The starting design is a 64-residue helical minibinder directed at ribulose-phosphate 3-epimerase. Every structure and binding verdict here comes from computation, not measurement.

Target sequence: MRPLIAPSVLASDFANLQSEVEMLNTSQADWLHIDIMDGRFVPNISFGFPVMQAIKKHAQKPMDVHLMIVEPELYIEQFRAAGADVISVHIEACNHLHRTIQQIKATGAKAGVAVNPHTSVSLLDDIIADLDLVCLMSVNPGFGGQKFIENTYRKTEALKNLILQRNSQALIEIDGGVNQQNARALLDSGADVLVAGSFVFSAQDPIATIANLKNVLK

Starting design: MTDEEFDRAMEEAFADGDFEAVNELAAEMTPESRHEVFAAFLIDEKSALEKLREIRRRREAAAQ

A model of the two together, with the target as the first chain:
């Protein structure tokens, strides 16, 4: 099966955000991946609700929102109202992850959990059946341009086995350093969704680059 | 950098969507102050800019 492709809007040209979103609408991209950074969970700040609303105004595809923020339970309803179709929180930021996942579902959004490179997927054993998405960070969160972390293949396989074992419907998303060279191996390991940022937006032809990722299994 | 130079640089960074410039200034703040900027930015860009100016002035006052 072909992967879902979720280009990361953070890597786009924000001075031309409307045209970047319109390009993604015409591409084979499936989701728009939106990274929210609060300067505390990660050392950088990204955009808040005004930028999300600007994206929503032009977007014709689901908004896949990744919250790299502390205390995400304080903001779930606001992110849903700002246009999030999928809301992912970091397990490392949630003292009450089960409650936060139920909070996301109560808004009508799909509920996801992101995990940092050092965090074992075994920590999801008792909650994986409640999730729609698990986002494996294949770089450390909060910085662009990082090199892909090879341990991601092993974690993807372990997570896929856990999903099958628990009869979960969760999709596996890979975020960080995804390119044409690692995409096939990620899908073979069990990934469902590939997040690509600079690989897409710094390419000479972003639409063709997205299509090549979408059809990597050819 | 004077207050006027700072305000101009920040206004240009927000007008250009220059994330990197905003985060270069934010790198010298505490994690708590960066979170204050984020929370203000959830409202709008003007609120975030005002928060950045406030934090800069607090830092300069503490250095005296």
């Amino acid at each position: 099966m072909r992967p879902l492709i979720a280009p990361s809007v953070l890597a786009s040209d924000f001075a031309n955000l409307q045209s970047e979103v319109e390009m993604l609408n015409t591409s084979q991209a499936d989701w728009l991946h939106i990274d929210i950074m609060d300067g505390r969970f990660v050392p950088n700040i990204s955009f808040g609700f005004p930028v999300m609303q600007a994206i929503k105004k032009h977007a014709q595809k689901p908004m896949d929102v990744h919250l790299m923020i502390v205390e995400p339970e304080l903001y779930i309803e606001q992110f849903r109202a700002a246009g999030a179709d999928v809301i992912s929180v970091h397990i490392e930021a949630c003292n009450h992850l089960h409650r936060t996942i139920q909070q996301i579902k109560a808004t009508g959004a799909k509920a996801g959990v992101a995990v940092n490179p050092h965090t074992s997927v075994s920590l999801l054993d008792d909650i994986i059946a409640d999730l729609d998405l698990v986002c494996l960070m294949s770089v450390n969160p909060g910085f662009g341009g990082q090199k892909f972390i090879e341990n991601t293949y092993r974690k993807t396989e372990a997570l896929k086995n856990l999903i099958l074992q628990r009869n979960s419907q969760a999709l596996i998303e890979i975020d960080g350093g995804v390119n044409q060279q690692n995409a096939r191996a990620l899908l073979d390991s069990g990934a469902d969704v590939l997040v690509a940022g600079s690989f897409v937006f710094s390419a000479q032809d972003p639409i063709a680059t997205i299509a090549n990722l979408k059809n990597v299994l050819k | 950098m004077t207050d006027e130079e700072f305000d101009r640089a920040m206004e240009e960074a927000f007008a250009d969507g220059d994330f990197e410039a905003v985060n270069e200034l934010a790198a010298e703040m505490t994690p708590e102050s960066r979170h204050e900027v984020f929370a203000a930015f959830l409202i709008d860009e003007k609120s975030a800019l005002e928060k950045l100016r406030e934090i800069r002035r607090r830092r300069e006052a503490a250095a005296q």

The binder lays helix 3 across a target surface made largely of loops. Binder P31, R34 and H35 meet the polar stretch around target D38, G39 and R40, while binder V37, F38, F41 and L42 cover more hydrophobic ground, including target I36, I45, F47, F49 and I69. From helix 2, binder F19 rests against target F14 and S46, and binder N23 hydrogen-bonds to the target backbone. Each variant is built on and compared with the best design so far, called the template.

## Variant 1: R34→Y

Predicted binding to the target after R34→Y is greatly reduced. In the template, this helix 3 arginine lies against target G39 and P43 and donates a hydrogen bond to the G39 backbone. The tyrosine variant cannot be placed reliably on the target. A rigid ring plausibly fails to reproduce the reach and hydrogen-bonding geometry of arginine, and R34 stays.

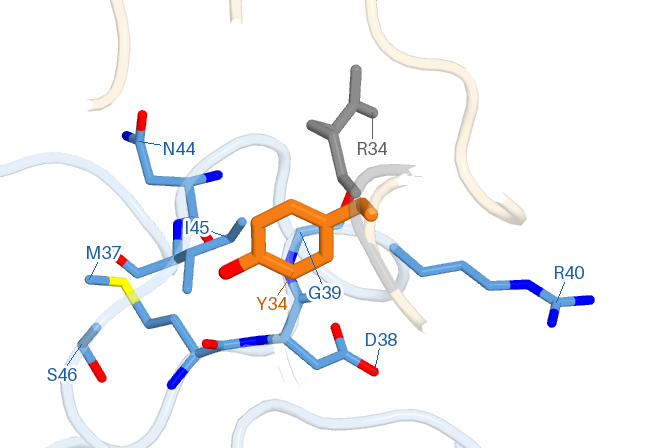
R34→Y overlaid on the template's pose near target G39, R40 and I45, with the old side chain in gray, the new one in orange and target residues in blue. The close-ups each come from a single predicted structure, whose polar contacts are dashed; some don't hold up in repeat predictions, and the text doesn't count them.

## Variant 2: A26→R

The A26→R variant is predicted to bind much worse. Binder A26, in helix 2, makes no consistent contact with the target, and the variant has no dependable bound arrangement, so contacts do not explain the loss. One possibility is that a long, charged side chain lacks room where a methyl group fits. The template keeps alanine.

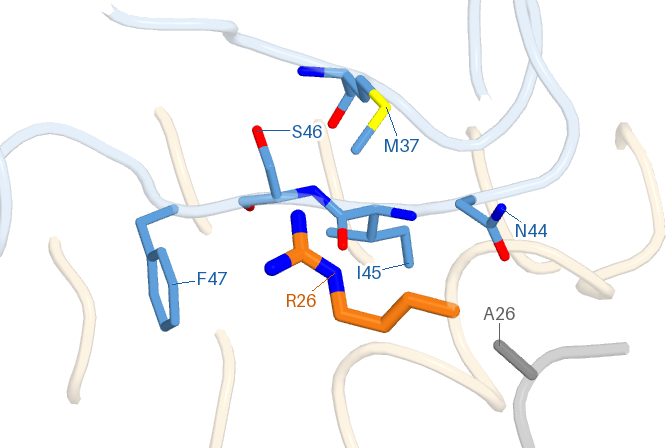
A26→R overlaid on the template's pose, with target M37, N44, I45, S46 and F47.

## Variant 3: R34→N

For R34→N, the computed verdict is a large loss. The arginine's contacts with target G39 and P43 give way to a complex too uncertain to interpret. Asparagine can also donate hydrogen bonds but is far shorter, which suggests that polarity without reach is insufficient at this helix 3 position. The mutation is dropped.

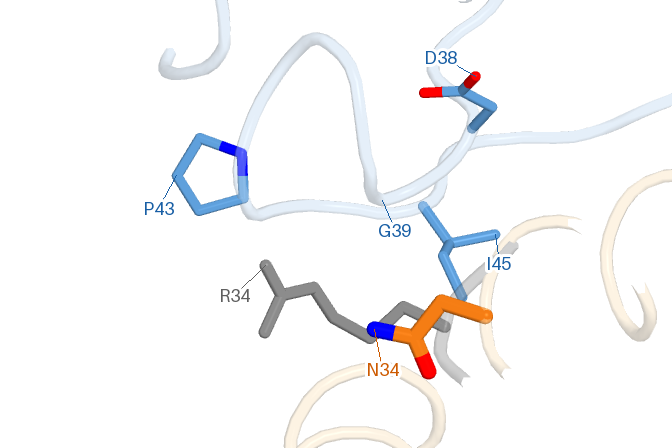
R34→N beside target D38, G39, P43 and I45.

## Variant 4: F38→L

Grafting F38→L onto the template greatly loosens its predicted grip on the target. Binder F38 projects from helix 3 against target I36, M37, D38 and I69, whereas the leucine variant finds no well-defined placement. Leucine remains hydrophobic, but it probably fills this site less well than a broad aromatic ring. The template is unchanged.

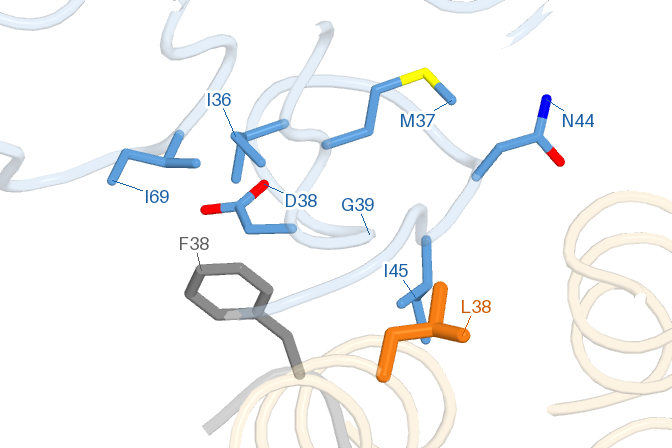
F38→L overlaid on the template's pose among target I36, M37, D38, I45 and I69.

## Variant 5: L42→F

After L42→F, modelled binding is reduced. The helix 3 leucine sits against target G48, F49 and Y75, and no trustworthy contacts can be assigned to its replacement. Although aromatic neighbours might seem to invite another ring, the site appears better matched to the branched shape of leucine, which is retained.

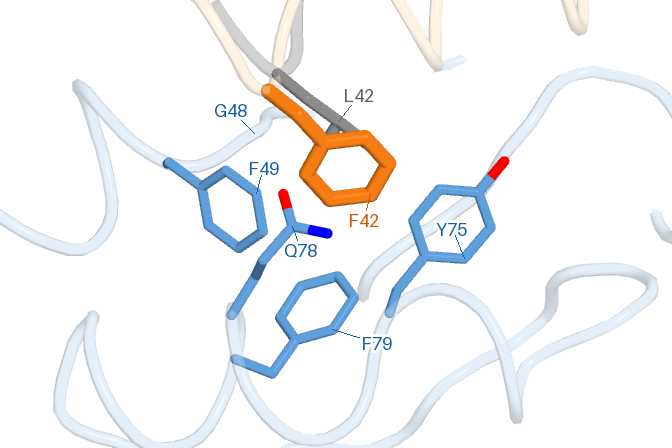
L42→F near target G48, F49, Y75 and F79.

## Variant 6: F38→W

The F38→W variant is expected to bind far more weakly. Phenylalanine contacts target I36, M37, D38 and I69, but with tryptophan the binder's position becomes uncertain. The larger indole ring may be hard to accommodate alongside the other side chains of this particular template, which remains as it is.

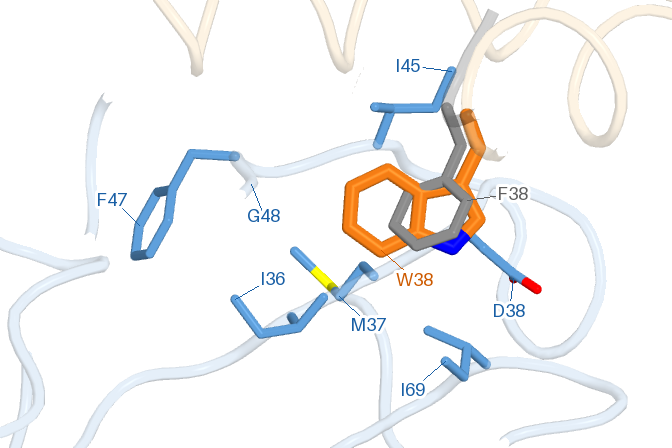
F38→W with target I36, M37, D38, I45 and I69.

## Variant 7: N23→K

The prediction for N23→K is a loss. From helix 2, binder N23 leans on target N44 and hydrogen-bonds to the backbone of target I45. The lysine variant yields no reliable bound structure. A short, neutral amide can both donate and accept hydrogen bonds, and it likely suits this exposed backbone better than a long, charged chain does. N23 is kept.

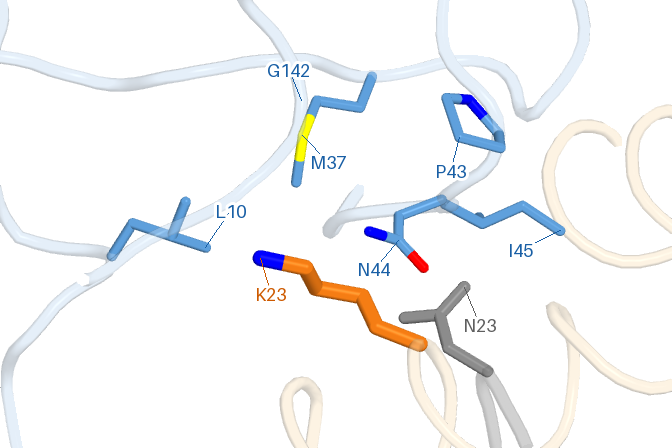
N23→K overlaid on the template's pose near target P43, N44 and I45.

## Variant 8: F41→L

Introducing F41→L improves the template's predicted hold on the target. The helix 3 phenylalanine rests on target F47 and G48, while leucine only grazes target I45, S46, G48 and P50. These lighter contacts do not account for the gain, though the change may let the rest of the helix settle more comfortably. L41 enters the template.

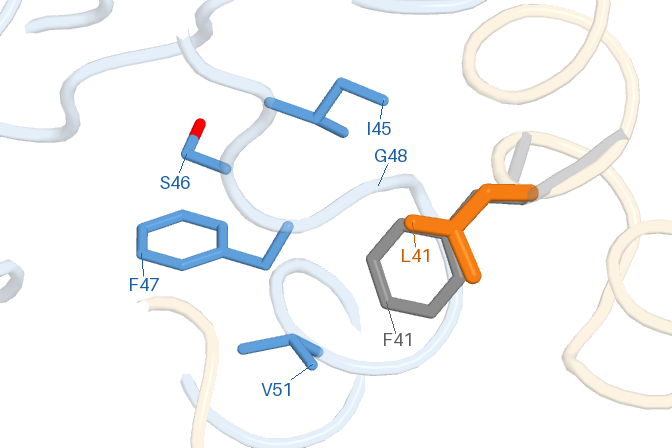
F41→L beside target I45, S46, F47, G48 and V51.

## Variant 9: L52→V

Computed binding improves after L52→V. Binder position 52 lies in helix 4, where neither leucine nor valine maintains contact with the target. The interface therefore offers no explanation, and the effect may be indirect, through the packing of the binder's own helices. V52 is carried forward with L41.

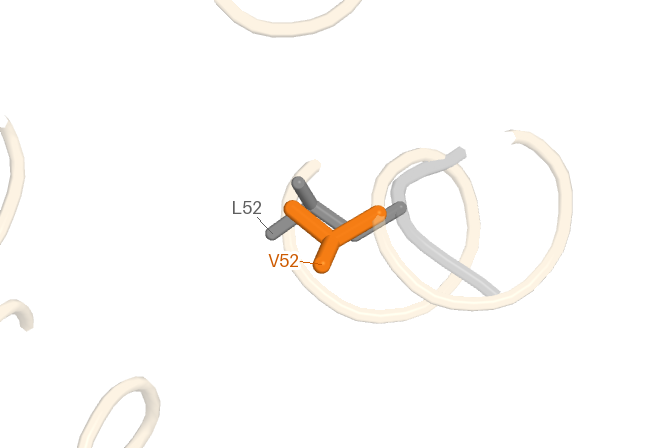
L52→V, with no target residue close enough to be drawn.

## Variant 10: G17→A

The G17→A variant is predicted to bind about as well as the template. Glycine, in a binder loop, only brushes target F14. Alanine sets its methyl group against that residue, and binder H35 also gains contact with target V70. The added surface is apparently too small to matter, and the mutation is not adopted.

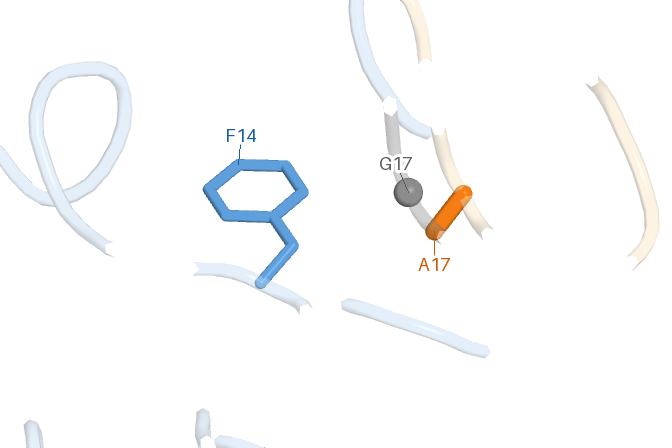
G17→A next to target F14.

## Variant 11: G17→L

For G17→L, the modelled result is a gain. Where glycine hardly reaches target F14, leucine lies against both F14 and target V51. Together with the neutral alanine result, this suggests that the loop needs a hydrophobic side chain long enough to span the patch and shield it from water. L17 joins L41 and V52 in the template.

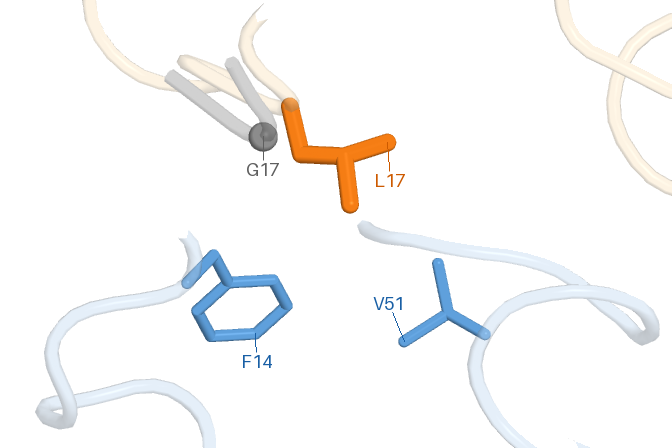
G17→L with target F14 and V51.

## Variant 12: R34→N

Placing R34→N on the updated template sharply weakens its predicted grip. Here the arginine contacts target G39 and P43 and hydrogen-bonds to the backbone of each. Asparagine touches target G39 and I45 but makes neither bond. The same mutation is thus costly on two templates, supporting the inference that arginine anchors helix 3 to this target loop. R34 remains.

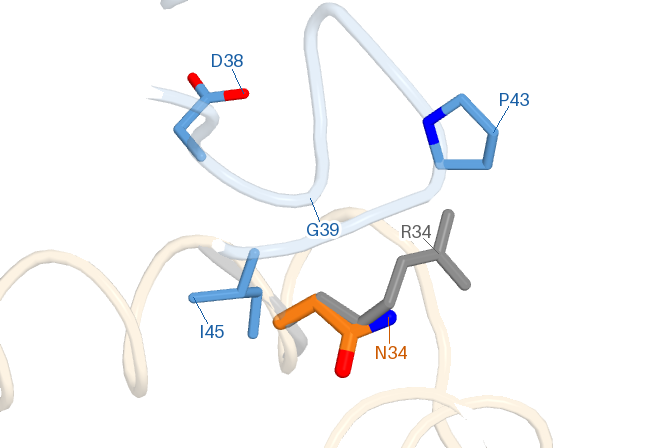
R34→N on the updated template, near target D38, G39, P43 and I45.

## Variant 13: F38→W and L41→Y

With F38→W and L41→Y together in helix 3, predicted binding is improved. Binder W38 preserves the contacts with target I36, D38 and I69, extends to target I45, Y75 and F79, and hydrogen-bonds to the backbone of target M37. Binder Y41 replaces the glancing contacts of leucine with firmer ones on target F47 and G48.

This comparison cannot divide the credit between the mutations. The contrast with variant 6 suggests that tryptophan depends on its surroundings, but binder positions 17, 41 and 52 all differ between those designs, so the enabling change is not identified. Both mutations pass into the template.

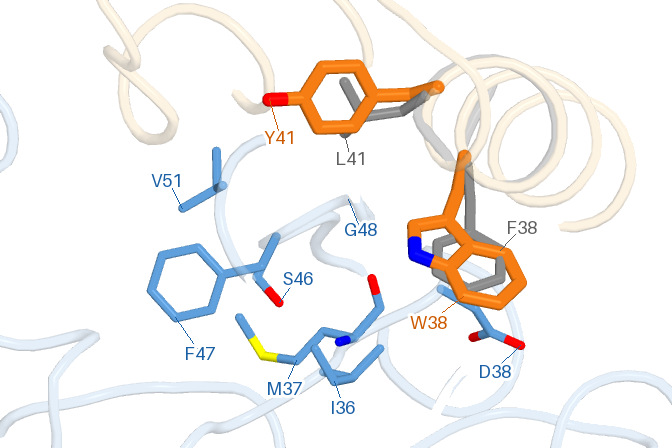
F38→W and L41→Y among target I36, M37, D38, F47 and G48.

## Variant 14: N23→E and L42→M

The variant carrying N23→E and L42→M is predicted to bind much worse. In the template, binder N23 contacts target N44 and I45 and hydrogen-bonds to the I45 backbone. Binder L42 lies against target F49 and Y75, with a main-chain hydrogen bond to F49.

The double mutant has no clear placement on the target. Glutamate may be a poor backbone partner because it normally cannot donate a side-chain hydrogen bond, and flexible methionine may fit less snugly than leucine. The loss cannot be assigned to either alone, and neither is kept.

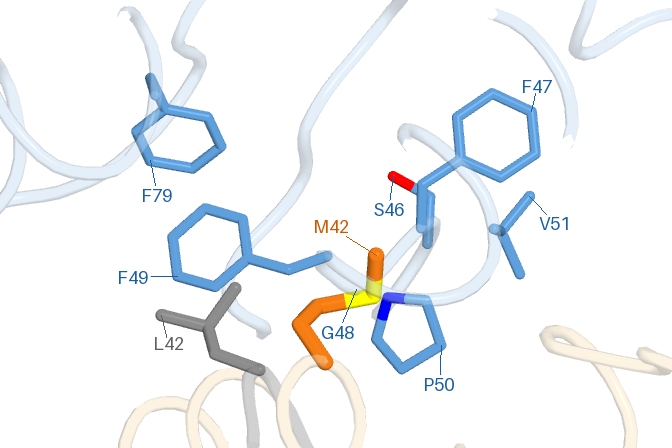
L42→M overlaid on the template's pose near target G48, F49, P50 and F79.

## Variant 15: W38→F

The computed verdict on W38→F is a loss. Phenylalanine still meets target I36, M37, D38, I45 and I69, but it lacks the hydrogen bond to M37 and no longer reaches target Y75 or F79. Binder H35 picks up contact with Y75, evidently without making up the difference. This reversion isolates a benefit of tryptophan in the current template, probably arising from its larger ring and its NH donor. W38 is retained.

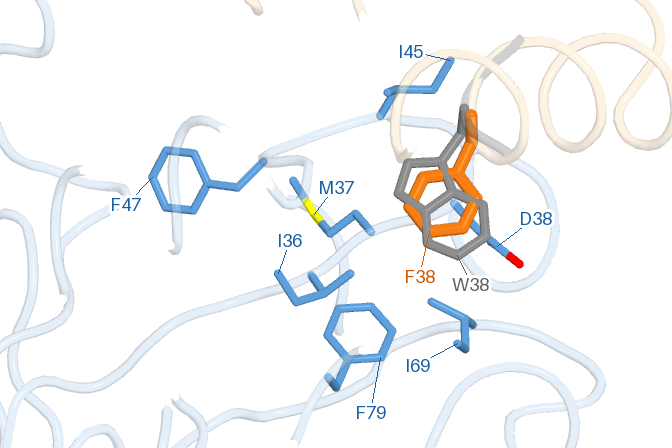
W38→F with target I36, M37, D38, I45, I69 and F79.

## The resulting design

The best design overall is variant 13, which differs from the start by G17→L, F38→W, F41→Y and L52→V. It is predicted to bind far better than the starting design, and its interface is modelled with confidence.

Final sequence: MTDEEFDRAMEEAFADLDFEAVNELAAEMTPESRHEVWAAYLIDEKSALEKVREIRRRREAAAQ

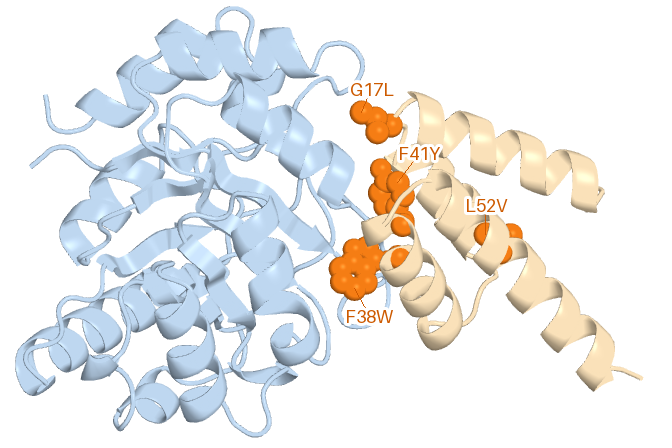
The whole final complex, with the target in pale blue, the binder in pale orange and the side chains that differ from the start as orange spheres.

## What the predictions favor

The predictions favor a binder that combines hydrophobic coverage with hydrogen bonds to the target's backbone. Binder position 38 is central and prefers an aromatic ring: tryptophan does best alongside L17, Y41 and V52, although phenylalanine is far better in the starting context. Leucine is favored at binder position 42, against target F49 and Y75, and at position 17, across target F14 and V51. At binder position 41, leucine outperforms phenylalanine, while the separate contribution of tyrosine is unresolved. Binder V52 helps without any steady target contact.

On the polar side, the predictions favor the long donor R34 for the backbone of target G39 and P43, and the short amide N23 for that of target I45. The final model also pairs binder H35 with target D38 in a hydrogen bond and binder E32 with target R40 in a salt bridge, with further packing from binder F19, P31 and V37, though no variant tests these positions. The changes to avoid in the binder are tyrosine or asparagine at 34, leucine at 38, phenylalanine at 42, lysine at 23, arginine at 26, and the combination of E23 with M42.